The target is a SpoIIAA-like protein from Actinomycetes.

Target sequence: MENWDQWPLLEVSDGDPASVTSALRSATERQTPFAAVVALTTSEPASRGQEARARVRMLMQIRPGLRRWCRGLAFVLEGDLPEKSLRSADKLWGCPTYTTRDLAQARDWARRALAEDA

Starting nanobody, numbered sequentially along the chain: EVQLLESGGGEVQPGGSLRLSCAASGFVFDVNDMSWYRQAPGKQREWVSTIKDDGTTEYAESVKGRFTISRDNAKNTLYLQMSSLRAEDTAVYYCATRIDLFLGFTSSDSVDYWGQGTLVTVKP

This is the structural model for those sequences.
């Protein structure tokens, strides 16, 4: 589910990885600064083989746009991420990132990221 | 598309030195661990060395003290400096990485990528 009503703050919830990256691609195609809040579930199974390779390609396709236009990408999730994933997130996505269990904290952080760019 | 392109192989005398390079593209190089493997004729592929994203290095016992792995993140290039080469080092050397993308999608995805290899021959 994509919510563009608060643009330039995009909210994406209950999406699979492909839906999330599609929404982020659409946001970068507007060619203006934005921030995003992505609410994820903890139940998604691990990808393998062709699906994992497709996700590598998708990230690399959208990453230049994220680097240029995304001022903050906040993840809302209930599970733990590996330490390497947390320390690498900014470099991987090409933009500032934040991870929390609290949707309100994610929104506040993303709004501040937008304001600091101004 | 991920690409790993090895170079620098060739023929060398025992005790000689070679430097292998691996040009990487199609992924975020500096967040991934990079490895060298080798495969001698008629043998299984074996691990040689790994350099992590934080610069930490690990070596197979058979190459410790003779081989040095390094990376240049600005050039997206992995290196293997080989010294004191021996006949048993003759092999095709492969650049490899495991890409782990998933941050925030509740599960870990990973996929292994391999280069085409570069031949190192240590003359008898």
């Amino acid at each position: 589910m994509e919510n563009w009503d608060q643009w330039p703050l995009l909210e994406v919830s209950d999406g699979d990885p492909a839906s999330v990256t599609s929404a982020l691609r659409s946001a970068t195609e507007r060619q203006t600064p934005f921030a995003a809040v992505v609410a994820l579930t903890t139940s998604e199974p691990a990808s393998r083989g062709q699906e994992a390779r497709a996700r590598v390609r998708m990230l690399m396709q959208i990453r230049p746009g994220l680097r240029r236009w995304c001022r903050g990408l906040a993840f809302v999730l209930e599970g733990d991420l590996p330490e390497k994933s947390l320390r690498s997130a900014d470099k991987l996505w090409g933009c500032p990132t934040y991870t929390t269990r609290d949707l309100a904290q994610a929104r506040d952080w993303a709004r501040r990221a937008l304001a600091e760019d101004a | 598309e991920v690409q790993l392109l090895e170079s620098g192989g060739g023929e060398v005398q025992p005790g000689g030195s070679l430097r292998l390079s691996c040009a990487a593209s199609g992924f975020v190089f500096d967040v991934n661990d990079m490895s060298w493997y080798r495969q001698a004729p008629g043998k299984q592929r074996e691990w040689v060395s790994t350099i992590k994203d934080d610069g930490t290095t690990e070596y197979a016992e058979s190459v410790k003290g003779r081989f040095t792995i390094s990376r240049d993140n600005a050039k997206n290039t992995l290196y293997l400096q080989m010294s004191s080469l021996r006949a048993e080092d003759t092999a095709v050397y492969y650049c490899a990485t495991r890409i782990d993308l998933f941050l925030g999608f509740t599960s870990s995805d990973s996929v292994d990528y391999w280069g085409q290899g570069t031949l190192v021959t240590v003359k008898p």

Every structure and binding outcome described here is a computed prediction, not a measurement.

## Design 1

How would you characterise the impact of G26Y+G104S+Y113D on the bound state?

Result: It is predicted to be greatly destabilised, so the starting nanobody remains the template, the best design so far.

In CDR3, D113 keeps tyrosine's packing against target R53 and adds a salt bridge, while S104 engages target R55. However, binder L103 and F105 lose hydrophobic contacts with target L92 and W93, respectively, and Y26 in CDR1 finds no lasting partner. The polar gains may not repay the lost packing.

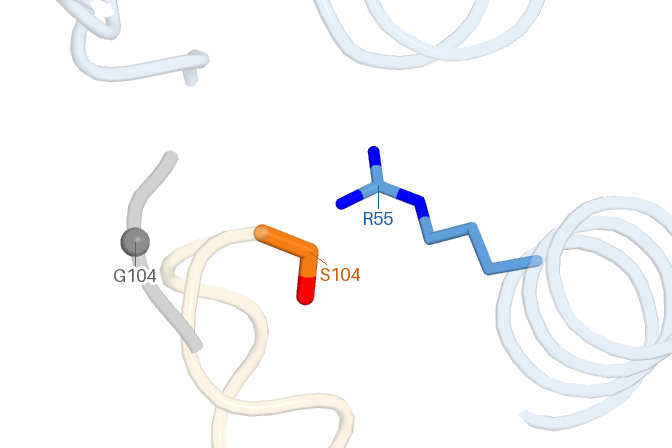
G104S beside target R55, with the old binder overlaid on the new pose (old side chain gray, new orange, target residues blue). The close-ups each come from a single predicted structure, whose polar contacts are dashed; the text follows the consensus of the predictions, so the two can differ.

## Design 2

Does F102R+D109E compromise recognition of the target?

Result: No, predicted recognition is essentially unaffected, and the template stays.

Both changes lie in CDR3. F102 rests against target R55, whereas R102 only grazes target L81 and P82. The longer E109 gives up aspartate's hydrogen bonds to target S47 and salt bridge to target R55, which suggests that these contacts are dispensable here.

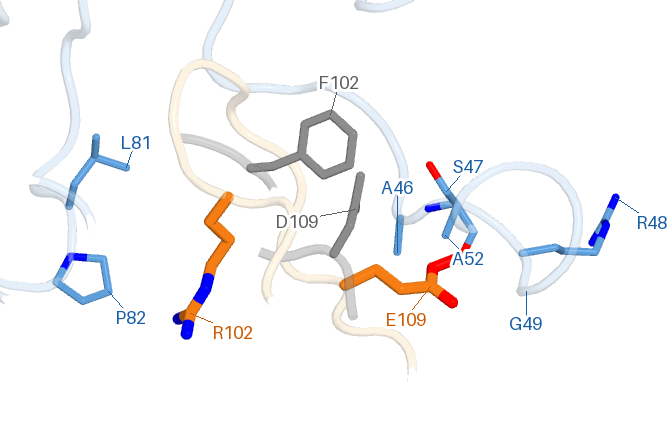
D109E+F102R with target S47, R48, L81 and P82.

## Design 3

Should I expect F102L+F105L+D109E to leave binding to the target intact, or change it?

Result: Expect binding to stay about intact. The changes are not kept.

L102 loses phenylalanine's contact with target R55. F105 lies against target P17, V20, L40 and W93, while the smaller L105 merely skims L40. E109 still touches target S47, without the hydrogen bonds. The contacts do not explain why these CDR3 losses cost so little.

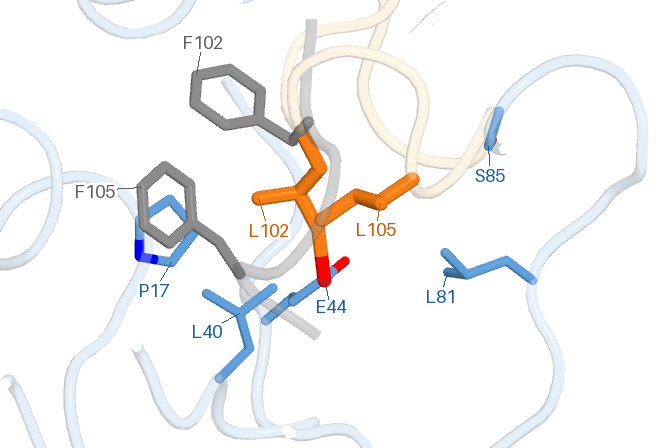
F105L+F102L near target P17, L40 and L81, with the old binder overlaid on the new pose.

## Design 4

If D30N+V31W+L101W went into the binder, would the complex be more or less stable?

Result: Far less stable in the prediction, so the template stands.

In the template's CDR1, D30 brushes target K91 and V31 fits against target S88 and K91. In CDR3, L101 meets target R55 and V56. The variant has no reliable bound arrangement. Tryptophan may be too bulky at either site, but the cause cannot be isolated.

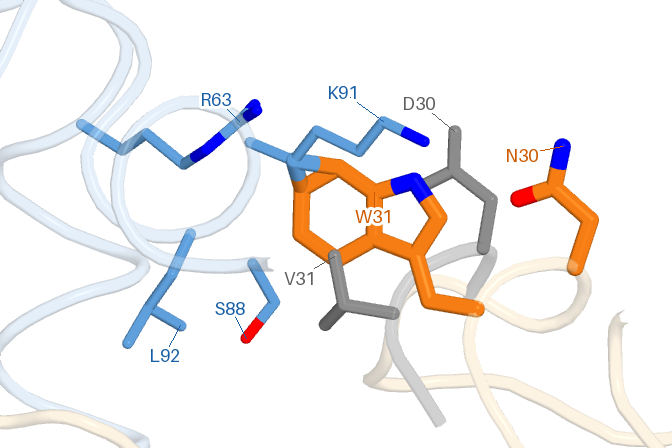
V31W+D30N with target R63, S88, K91 and L92.

## Design 5

How would you characterise the impact of L101H+T106L on the bound state?

Result: The modelled bound state is stabilised, and this design becomes the template.

H101 preserves leucine's contacts with target R55 and V56. L106 loses threonine's hydrogen bond to the target E44 backbone, but extends its packing from target L40 to P17 and V20. Next door, binder F105 trades target V20 and W93 for L81 and S85, and binder D53 gains contact with target K84. Leucine plausibly suits the nonpolar patch, though neither change is tested alone.

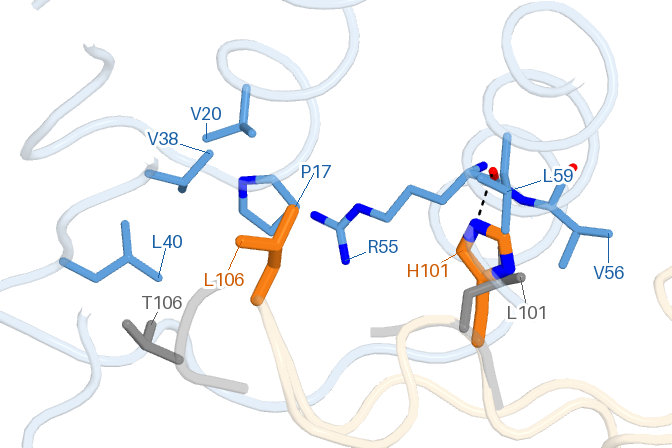
T106L+L101H with target P17, V20, L40, R55 and V56, the old binder overlaid on the new pose.

## Design 6

Does L103T+S108Y+D109A compromise recognition of the target?

Result: No, computed recognition is about the same, and the template is retained.

L103 lies against target S85 and L92, a fit that the smaller T103 largely loses. Y108 reaches target A46 more fully than serine, perhaps compensating. A109 retains contact with target A52 but sheds the polar bonds to target S47 and R55, again suggesting that aspartate is optional.

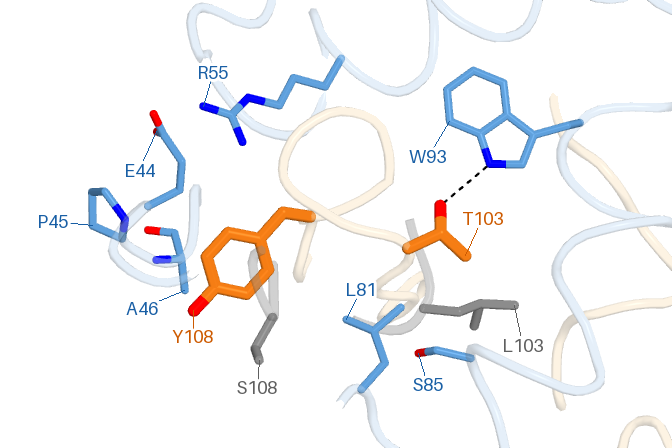
L103T+S108Y near target A46, L81 and S85, with the old binder overlaid on the new pose.

## Design 7

Should I expect H101L+G104S+S107G to leave binding intact, or change it?

Result: Leave it roughly intact, by the prediction. Design 5 remains the template.

The restored L101 contacts target A52 and R55, where histidine meets R55 and V56. S104 gains packing and a backbone hydrogen bond with target W93, and G107 stays as peripheral as serine. Binder F102 and D109 lose interactions with target R55, so gains and losses may cancel.

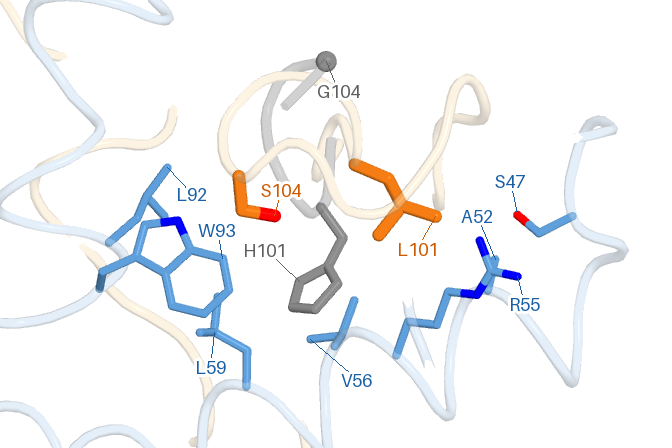
H101L+G104S with target A52, R55, V56 and W93.

## Design 8

If L103V+S107W+V111Y went into the binder, would the complex be more or less stable?

Result: Less stable, as modelled, and the changes are dropped.

V103 contacts target F75 instead of S85 and L92. W107 settles against target P17 and L40, while Y111 exchanges target A52 for G49 and hydrogen-bonds to target R53. Meanwhile, binder F105 loses target S85 and A89, and binder D109 its salt bridge. The large rings may win their contacts by displacing the rest of CDR3.

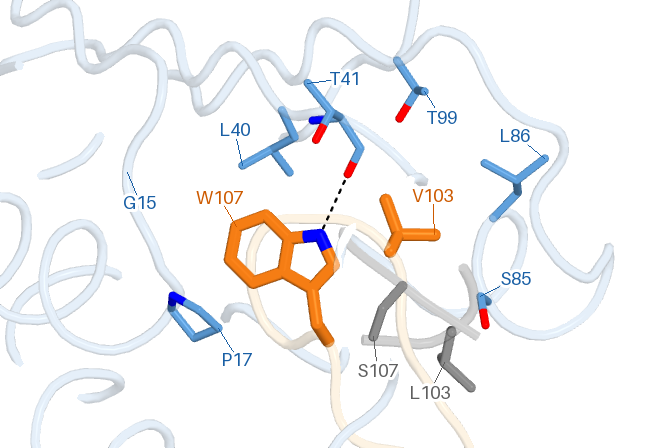
L103V+S107W near target P17, L40 and S85, with the old binder overlaid on the new pose.

## Design 9

How would you characterise the impact of G26I+D54Y+S108F on the bound state?

Result: It is strongly destabilised in the prediction, so the template holds.

Y54 in CDR2 builds a glancing contact with target R87 into packing, and F108 lies against target S47, A52 and V56. I26 has no steady partner. The binder shifts, breaking the contact of its F105 with target S85 and the salt bridge from its D109 to target R55. Added bulk appears to disturb the existing fit.

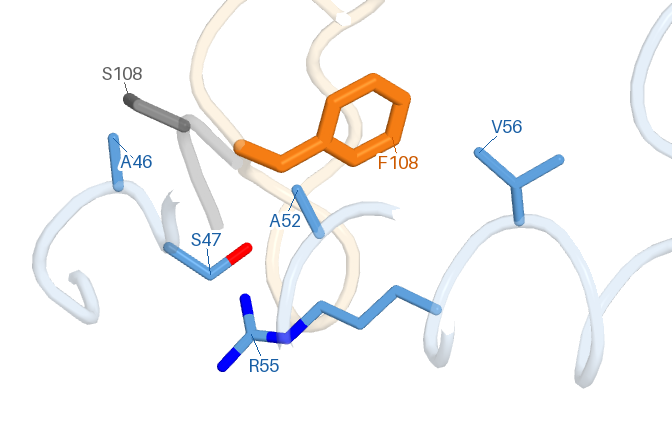
S108F with target S47, A52 and V56.

## Design 10

Does S108A+D109E compromise recognition of the target?

Result: Yes, predicted recognition is compromised, and the pair is not kept.

A108 loses serine's faint contact with target A46, and E109 fails to reproduce aspartate's bonds to target S47 and R55. Binder F105 leaves target L81 and S85 for P17. Since Design 6 tolerates losing the same polar bonds, the wider loop rearrangement may matter more.

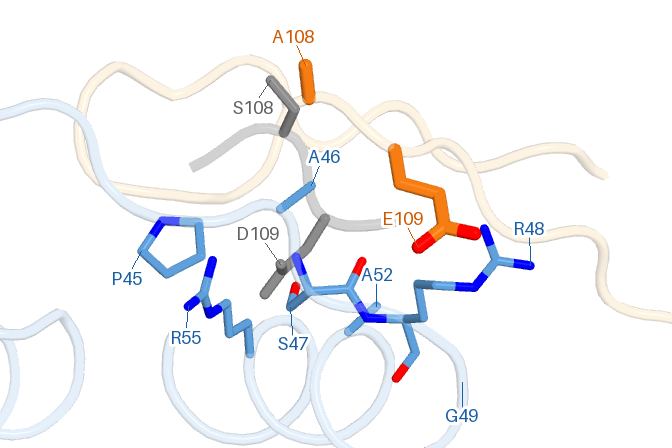
D109E+S108A with target A46, S47, R48 and R55.

## Design 11

Should I expect G26T+S108R+V111G to leave binding intact, or change it?

Result: Expect a large change for the worse. The template stays.

No dependable pose emerges. G26 and S108 hardly touch the target in the template, but V111 rests on target A52 and R53, and glycine removes that side chain. R108 also puts positive charge near an arginine-rich target surface. Either effect could contribute, as could losing the flexibility of G26.

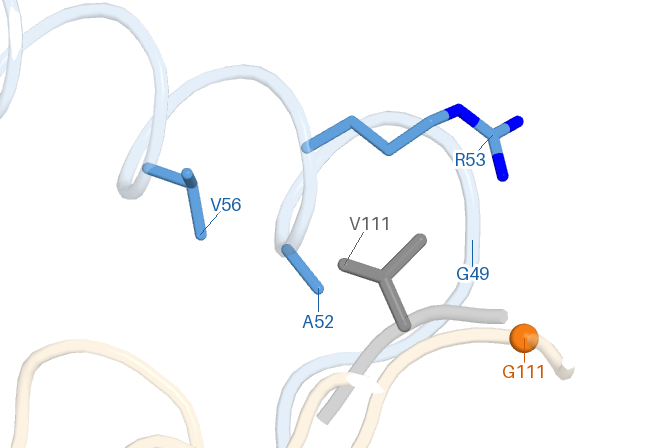
V111G with target G49, A52, R53 and V56.

## Design 12

If F27H+H101Q went into the binder, would the complex be more or less stable?

Result: The computed complex is much less stable, and neither change is adopted.

The variant cannot be placed with confidence. F27 in CDR1 only brushes target M60, so its ring may instead support the binder's own loop. Flexible glutamine may also replace H101 poorly against target R55 and V56.

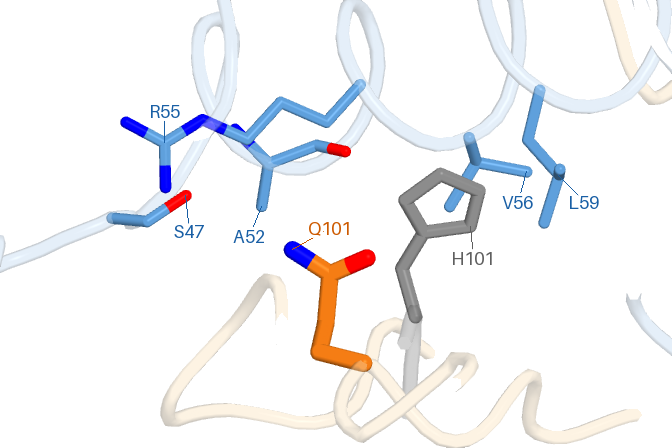
H101Q with target A52, R55, V56 and L59.

## Design 13

How would you characterise the impact of V31D+H101I+Y113N on the bound state?

Result: It is predicted to be severely destabilised, leaving the template as it is.

In the template, V31 sits against target S88, K91 and L92, H101 against target R55 and V56, and Y113 against target R53. Altering all three leaves no trustworthy pose. Burying aspartate's charge beside target L92 could be costly, although the other changes may share the blame.

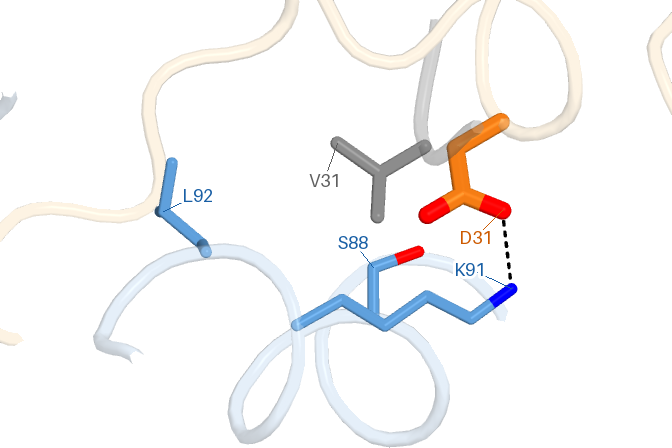
V31D with target S88, K91 and L92.

## Design 14

Does L106Y+S110R+Y113M compromise recognition of the target?

Result: No, modelled recognition is largely unaffected. The changes are not carried forward.

Y106 keeps target P17 but swaps target V20 and L40 for E44 and a hydrogen bond to the T41 backbone. R110 loses serine's hydrogen bond to target R48. M113 lies against target R53 as tyrosine does, suggesting that this position needs no ring.

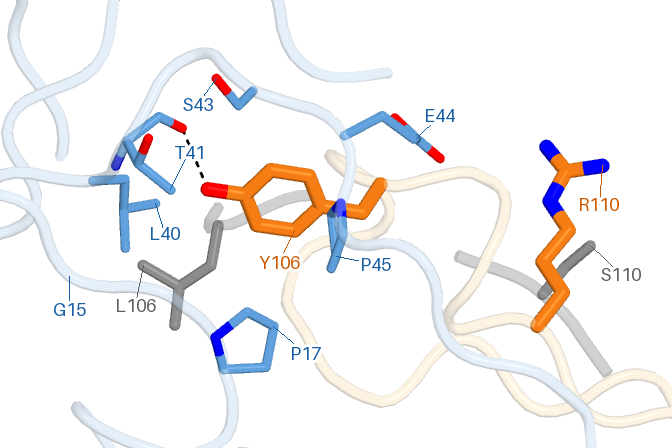
L106Y+S110R near target P17, T41 and E44, with the old binder overlaid on the new pose.

## Design 15

Should I expect V28N+H101Y+L106G to leave binding intact, or change it?

Result: Predicted binding changes greatly for the worse, so Design 5 is still the template.

V28 in CDR1 normally contacts target R63 and L92, and L106 covers target P17, V20 and L40. Making one polar and removing the other's side chain probably weakens both patches, while Y101 may crowd target R55 and V56. There is no reliable pose to confirm this.

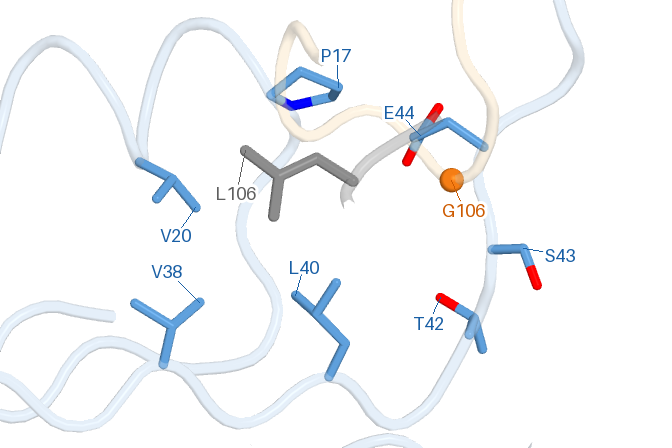
L106G near target P17, V20 and L40, with the variant overlaid on the earlier design's pose.

## Design 16

If S107G+D109E+Y113Q went into the binder, would the complex be more or less stable?

Result: More stable, as predicted, and all three changes enter the template.

Q113 replaces tyrosine's packing against target R53 with a hydrogen bond. E109 loses the bonds to target S47, but here keeps the salt bridge to target R55 and lies along that residue. G107 gives up serine's marginal contacts and may let the loop accommodate glutamate. Given its earlier neutral and unfavorable showings, the effect of D109E seems to depend on its neighbours.

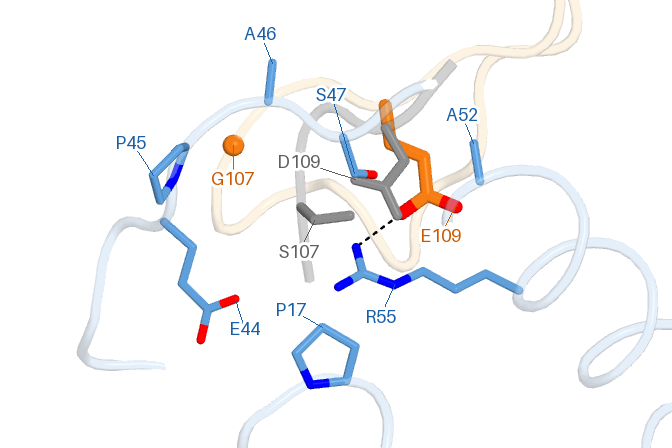
D109E+S107G with target P17, S47, A52 and R55.

## Design 17

How would you characterise the impact of G107K+V111G on the bound state?

Result: The computed bound state is greatly destabilised, and Design 16 remains the template.

Unlike glycine, K107 contacts target A46 and bonds through its backbone to target S47 and R55. But G111 loses valine's hold on target A52 and R53, the pose moves, and binder F105 leaves target L81. Both designs containing V111G fare very poorly, suggesting that valine anchors this end of CDR3, though it is never changed alone.

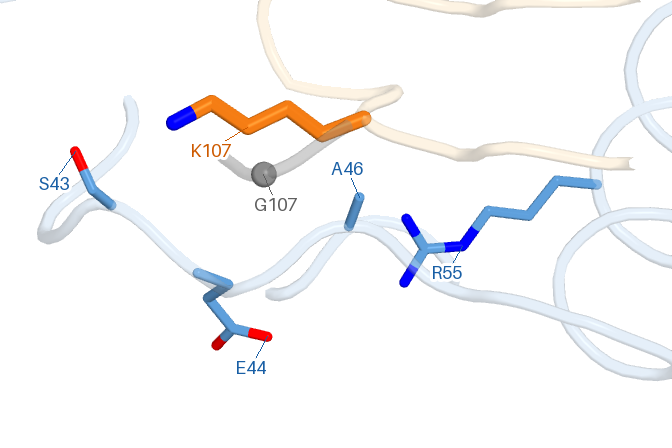
G107K near target A46 and R55, with the old binder overlaid on the new pose.

## Design 18

Does F102L+G104P+S108A compromise recognition of the target?

Result: No, predicted recognition improves, and this design becomes the template.

L102 meets target V56, where phenylalanine meets target W93. P104 adds packing against target L81, and A108 fits against target A52 and R55, replacing serine's faint contacts. The pose shifts, carrying binder H101 from target V56 to K84 and S85, with a hydrogen bond to S85. Proline may favor a useful loop shape, but the gain belongs to the combination.

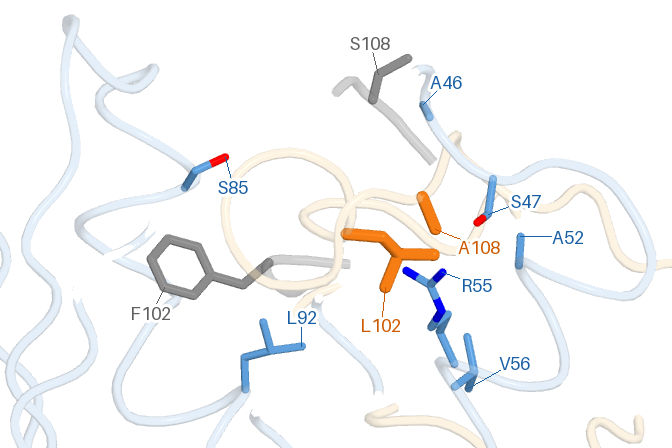
F102L+S108A with target A52, R55 and V56.

## The final design

Design 18 is the best overall, with a confidently modelled interface and far better predicted binding than the start. It carries L101H+F102L+G104P+T106L+S107G+S108A+D109E+Y113Q, all in CDR3.

Final sequence: EVQLLESGGGEVQPGGSLRLSCAASGFVFDVNDMSWYRQAPGKQREWVSTIKDDGTTEYAESVKGRFTISRDNAKNTLYLQMSSLRAEDTAVYYCATRIDHLLPFLGAESVDQWGQGTLVTVKP

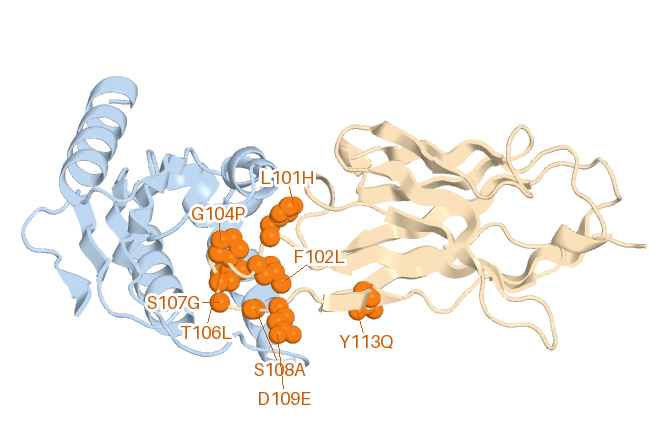
The whole final complex, with the target pale blue, the binder pale orange and side chains that differ from the start as orange spheres.

## What this target wants

The predictions favor a CDR3 with a hydrophobic centre. Binder F105 sits among target F75, L77, L81, A89 and W93, although leucine is tolerated there in the starting background. Around it, binder L106 contacts target L59 and W93, binder P104 target L81, and binder L102 target V56. At binder position 101, histidine and leucine both serve, whereas tryptophan, glutamine, isoleucine and tyrosine appear only in much poorer combinations.

Further along, they favor small residues followed by partners for the target's arginines. Binder G107 and E109 pair their backbones with target S47, with the compact A108 between them. E109 ends up in a salt bridge with target R48, while binder V111, Q113 and the D112 backbone hold target R53. Outside CDR3, small hydrophobic residues at binder positions 28 and 31 cover target R63, S88, K91 and L92. Acidic binder D33 and D53 pair with target K84, and framework E1 with target R57.

Because every design combines changes, the cautions are inferences. The predictions disfavor replacing binder G26, V28 or V31, stripping the side chain from binder L106 or V111, and adding bulk that gains a local contact while disturbing the rest of CDR3.